Client: What surface of the target does this minibinder cover?

Consultant: The site is a mostly helical patch, with a short stretch of loop, on a PadR family transcriptional regulator from Clostridiaceae. It mixes hydrophobic, polar and charged side chains.

Client: Here is the target sequence: MVSTGGQRNRQLPSKFNTTTVVKLFILHFLNQKNCYGNELIDLIEKSLNYIWRPSPGMIYPLLRDMEDNLLIEGWWEEPDKKTKRIYRITEDGKKHFEVIKNINKPLIEESMYILKYTLNTIYD

And here is the 66-residue starting binder: MPARSRLLHRLLRALAPRIAPSLRRGAEREVEELEREGASDEEYDFLWRHFRYFFGHDDVFRRVAQ

How is each step judged?

Consultant: Against the template, meaning the best design so far. Every structure and every change in binding is a prediction, not a measurement. The starting binder is the first template, and it has no reliable placement on the target.

Client: The first step makes L23K and E30L in the binder's second helix. What happens?

Consultant: The pair is disfavored by the calculation. One mutation adds a positive charge and the other removes a negative one, but neither design is placed reliably enough for contacts to explain the result. Both mutations are dropped.

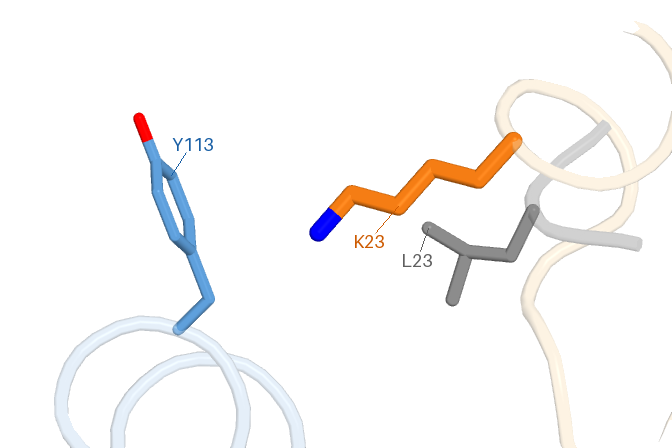
Binder mutation L23K near target Y113, with the old binder laid onto the new pose, the old side chain gray, the new one orange and the target's residues blue. Only one of the repeated predictions is pictured each time, with dashes for its possible hydrogen bonds; some don't hold up in repeat predictions, and the text doesn't count them.

Client: What about F54H, in the third helix?

Consultant: The calculation is indifferent to it. Exchanging phenylalanine for a smaller, polar ring leaves the binder's position uncertain, and the template stays.

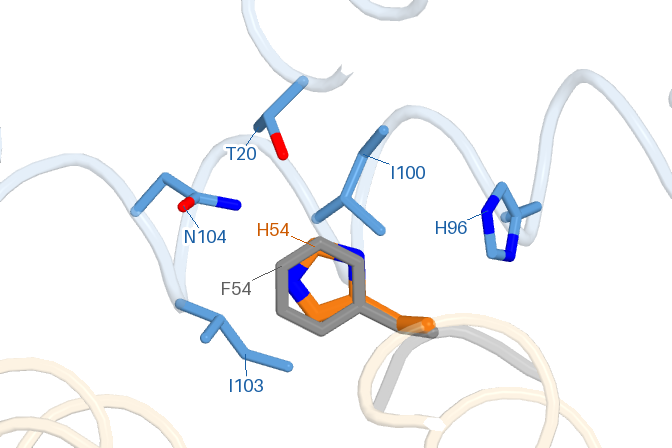
Binder mutation F54H with target T20, H96, I100, I103 and N104.

Client: And A27L in the second helix with F55Y in the third?

Consultant: Together they are disfavored. They add hydrophobic bulk and a ring hydroxyl, respectively, but without a dependable pose neither can be singled out. Neither is kept.

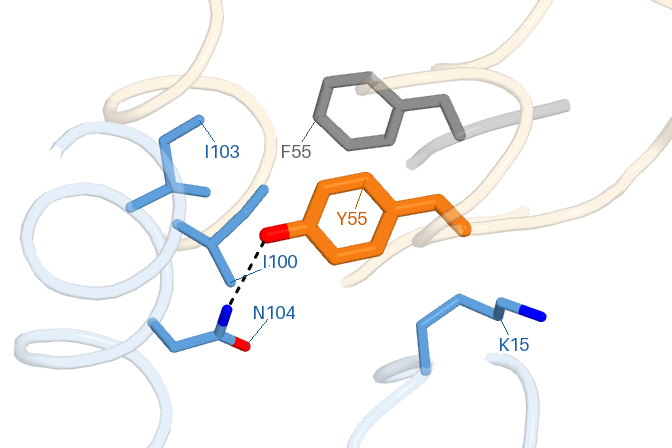
Binder mutation F55Y with target K15, I100, I103 and N104.

Client: Suppose F55Y comes with E30N instead?

Consultant: The calculation disfavors that combination too. Binder position 30 becomes shorter and neutral, the placement remains unresolved, and the starting design is retained.

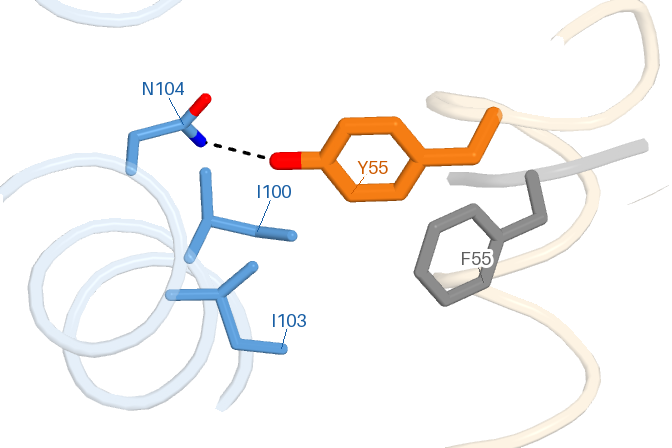
Binder mutation F55Y beside target I100, I103 and N104.

Client: How does R29Q, in the second helix, fare?

Consultant: It comes out about level with the template. Removing this positive charge does not settle the binder onto a site, and the mutation is left behind.

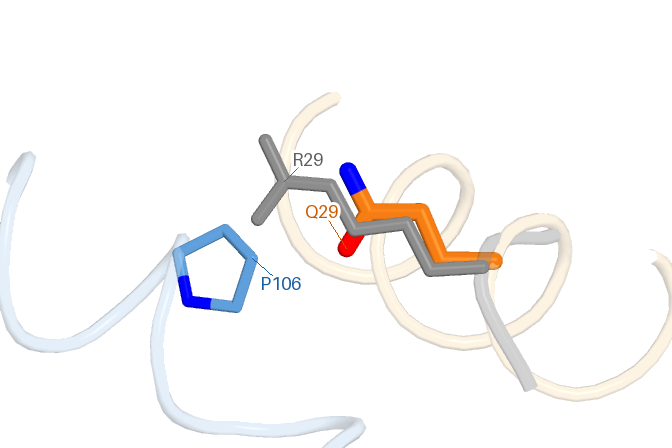
Binder mutation R29Q near target P106.

Client: What does E30D do?

Consultant: It is disfavored by the calculation and discarded. Aspartate keeps the charge on a shorter side chain, but there are no trustworthy contacts to say why that matters.

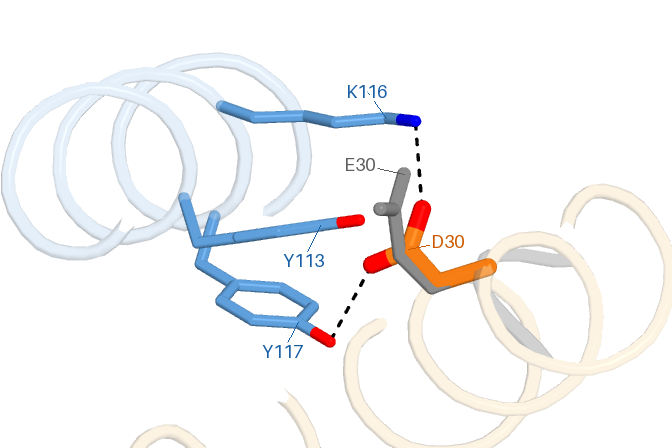
Binder mutation E30D with target Y113, K116 and Y117, the old binder laid onto the new pose.

Client: What about H50S, in the third helix?

Consultant: The calculation strongly favors it, and it becomes the template. The binder now takes a well-defined position, with its S50 hydrogen bonding to target H96. A plausible reading is that histidine is too bulky here, whereas serine lets the helix approach and still offers a polar partner.

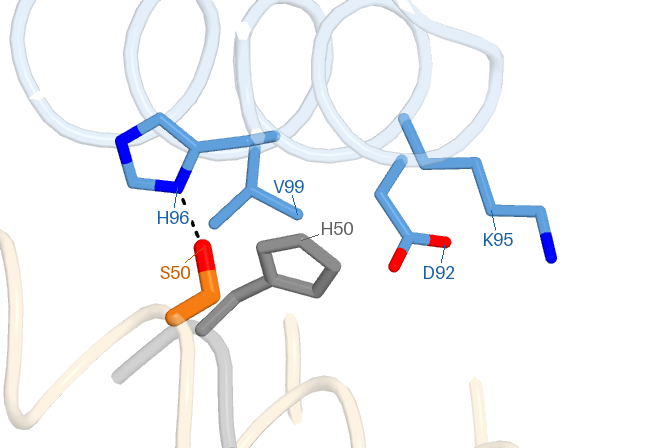
Binder mutation H50S with target D92, K95, H96 and V99.

Client: And G26M, in the second helix?

Consultant: That is heavily disfavored. Binder G26 only grazes target N102, I103 and P106, and with methionine the defined pose disappears. Sparse contact need not mean a cavity waiting to be filled: the helices probably pass too close for a long side chain. The template keeps glycine.

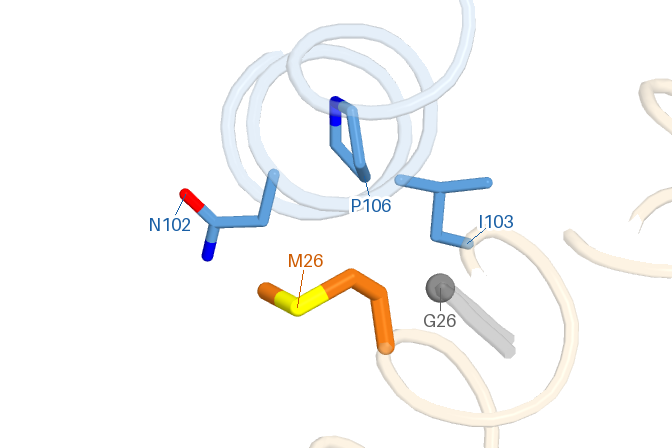
Binder mutation G26M with target N102, I103 and P106.

Client: How does L23D turn out?

Consultant: It is disfavored by a wide margin and dropped. Binder L23 rests against target I103, N104 and L107, while the aspartate variant has no reliable placement. Burying a short, charged group among those largely hydrophobic neighbors would likely be costly, since it must shed water.

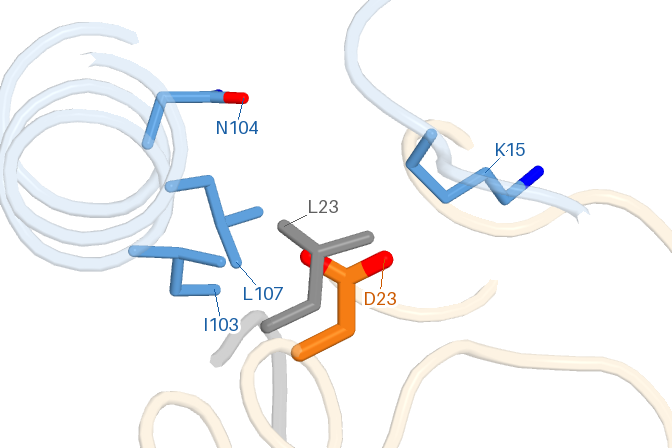
Binder mutation L23D with target K15, I103, N104 and L107.

Client: What happens with E30W?

Consultant: The calculation strongly disfavors it, so the template stands. Binder E30 lies against target N102 and hydrogen bonds to it. With tryptophan the pose becomes uncertain, perhaps because the large, rigid ring neither fits there nor accepts a hydrogen bond as glutamate does.

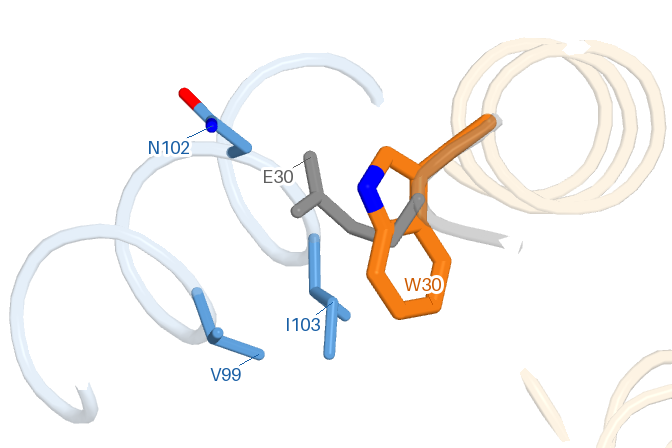
Binder mutation E30W with target V99, N102 and I103, the variant laid onto the earlier design's pose.

Client: What about S22D with G26A, both in the second helix?

Consultant: The pair is disfavored and set aside. Binder S22 sits against target P106 and L107 and hydrogen bonds to E110; aspartate instead puts a negative charge close to that glutamate. Binder A26, meanwhile, makes firmer contact with target I103 than glycine does. Charge repulsion is the likelier cause, though the mutations are not separated.

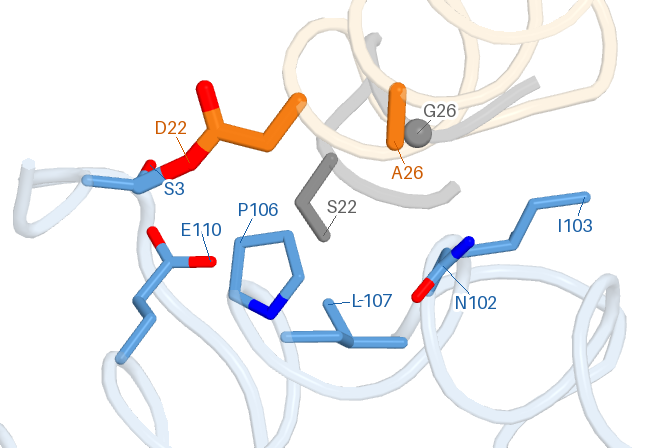
Binder mutations S22D and G26A with target N102, I103, P106, L107 and E110.

Client: And G26A with F54H?

Consultant: This pair is favored by the calculation, and both enter the template. Binder A26 nestles against target I103 and P106, which glycine only brushes. At binder position 54, phenylalanine touches target T20, I100 and N104, whereas histidine lies against I100 and I103 and hydrogen bonds to N104. Binder S22 loses its contact with target L107.

A methyl group may fill a shallow gap while histidine combines packing with polar bonding. Neither gets sole credit, since the earlier neutral result for F54H comes from a binder with no settled pose.

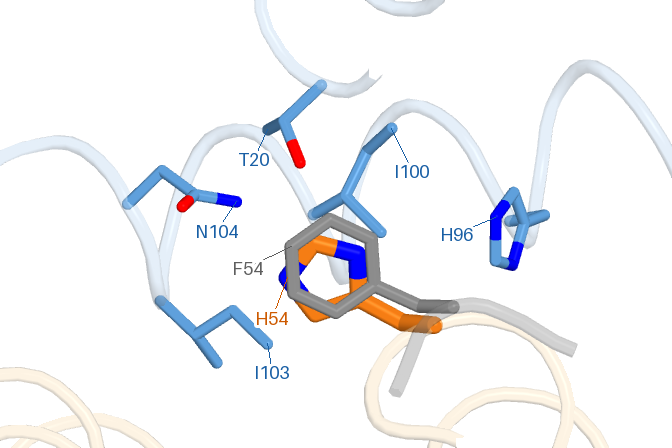
Binder mutation F54H among target T20, H96, I100, I103 and N104.

Client: How do F46Y and H54M, in the third helix, compare with that template?

Consultant: They are strongly disfavored, and neither is kept. In the template, binder F46 leans on target D92, K95 and H96, and binder H54 bonds to target N104. The variant cannot be placed with confidence. Methionine gives up histidine's polar ring, and tyrosine's hydroxyl may crowd its neighbors, so either could be responsible.

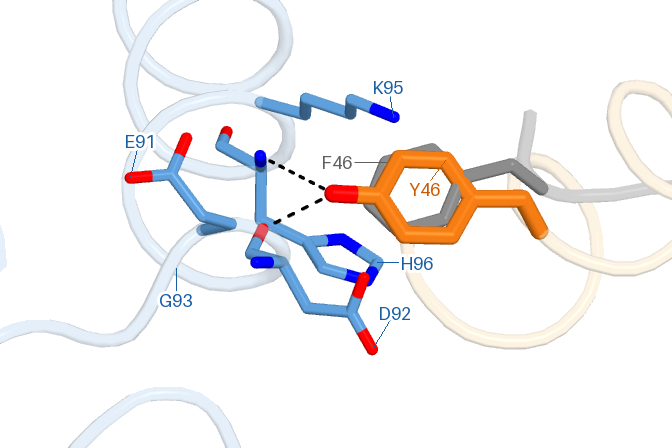
Binder mutation F46Y with target E91, D92, G93, K95 and H96.

Client: What does A26V do?

Consultant: The calculation disfavors it sharply, and alanine stays. The fit of binder A26 against target I103 and P106 gives way to an uncertain pose. Glycine and alanine both allow a defined complex while valine and methionine do not, suggesting room for a methyl group and little more.

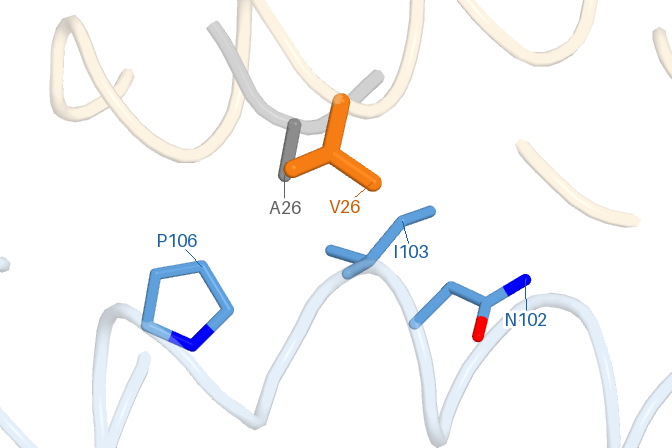
Binder mutation A26V with target N102, I103 and P106.

Client: What about L23Q with E30Q?

Consultant: The calculation favors them, and both are carried forward. Binder Q23 keeps leucine's contact with target L107, reaches I103, and hydrogen bonds to N104, which leucine merely touches. Binder Q30 trades glutamate's hydrogen bond to target N102 for one to the backbone of V99, while lying against both residues. Binder S50 also gains contact with target V99.

Glutamine may suit this mixed surface because its stem can pack while its uncharged amide donates or accepts hydrogen bonds. How the gain divides between the mutations is unknown.

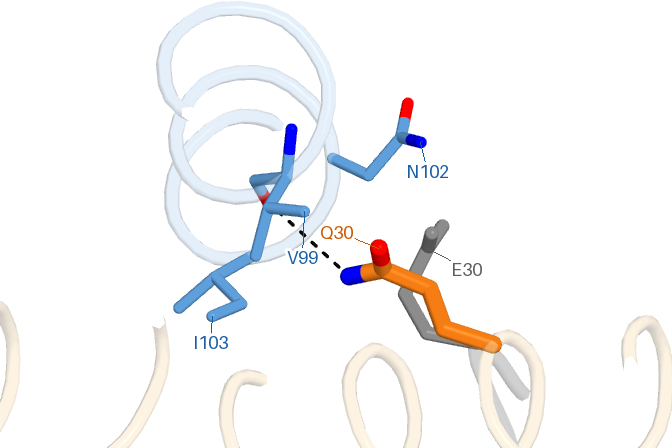
Binder mutation E30Q with target V99, N102 and I103.

Client: And Y53I, in the third helix?

Consultant: It is favored by the calculation and joins the template. Binder Y53 hydrogen bonds to target K23 and D65, and touches them along with N69, L71 and H96. Isoleucine retains only the contacts with N69, L71 and H96. However, binder R49 gains a hydrogen bond to the backbone of target N69 and a salt bridge with target D92. The smaller side chain may let that arginine settle in, outweighing the lost bonds.

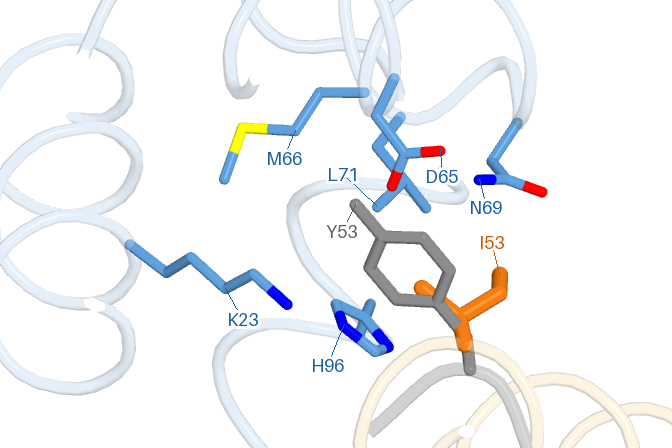
Binder mutation Y53I with target K23, D65, N69, L71 and H96.

Client: How does S50V fare?

Consultant: It is disfavored, so serine remains. Valine touches target H96 and V99 but lacks serine's hydrogen bond to H96. Binder A27 gains contact with target I103, yet binder Q30 loses its bond to the target V99 backbone, and binder F51 and H54 part from target V99 and I103, respectively. As with histidine here, extra bulk may hold the helix away from the surface.

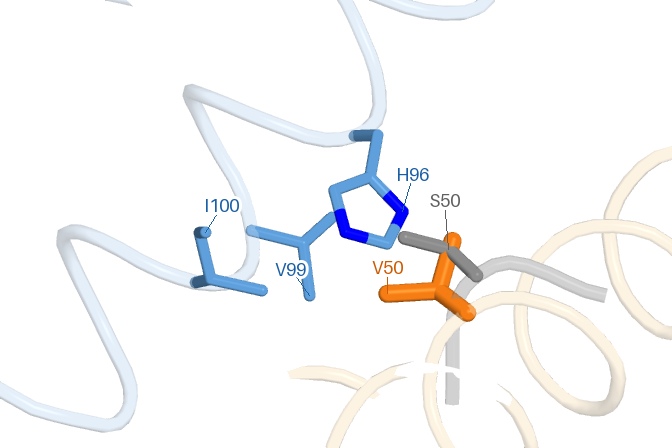
Binder mutation S50V with target H96, V99 and I100.

Client: What happens with F51L, the neighboring position?

Consultant: It is neither favored nor disfavored, and the template is unchanged. Binder F51 rests on target V99 and I103, whereas leucine just skims I103. Binder H54 also loses contact with target I103, while the backbone of binder I19 gains a hydrogen bond to target Q7. These changes may offset each other, but the contacts do not clearly explain the tie.

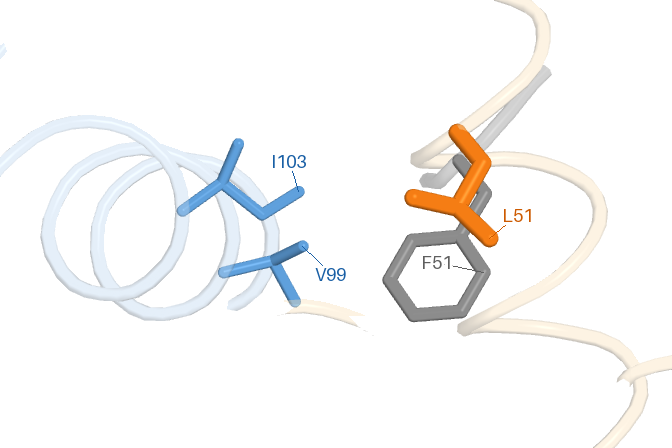
Binder mutation F51L with target V99 and I103.

Client: Which design is best overall?

Consultant: The one carrying L23Q, G26A, E30Q, H50S, Y53I and F54H. The calculation strongly favors it over the start, and its interface is predicted with confidence. Its sequence is: MPARSRLLHRLLRALAPRIAPSQRRAAERQVEELEREGASDEEYDFLWRSFRIHFGHDDVFRRVAQ

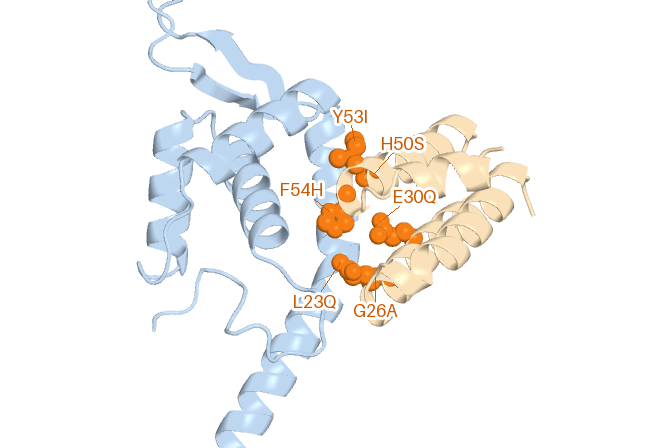
The whole final complex, with the target pale blue, the binder pale orange and the side chains that differ from the start as orange spheres.

Client: So what does this target want from a binder?

Consultant: The predictions favor two helices fitting closely around target V99, I100, I103, P106 and L107, with neutral polar groups meeting nearby hydrogen-bond partners. The clearest preferences are for small residues: serine at binder position 50, facing target H96, and nothing larger than alanine at 26.

Glutamines at binder positions 23 and 30 and histidine at 54 combine packing with hydrogen bonds to target N104 or the V99 backbone, though each is favored only as part of a pair. Isoleucine is preferred to tyrosine at 53, with binder R49 reaching target N69 and D92. In the modelled complex, binder F46, L47, F51 and F55 supply further packing, with leucine tolerated at 51, while binder S22 and R25 pair with target E110.

The predictions argue against bulk at binder positions 26 and 50, tryptophan at 30, aspartate at 23 and, less certainly, a negative charge at 22 beside target E110.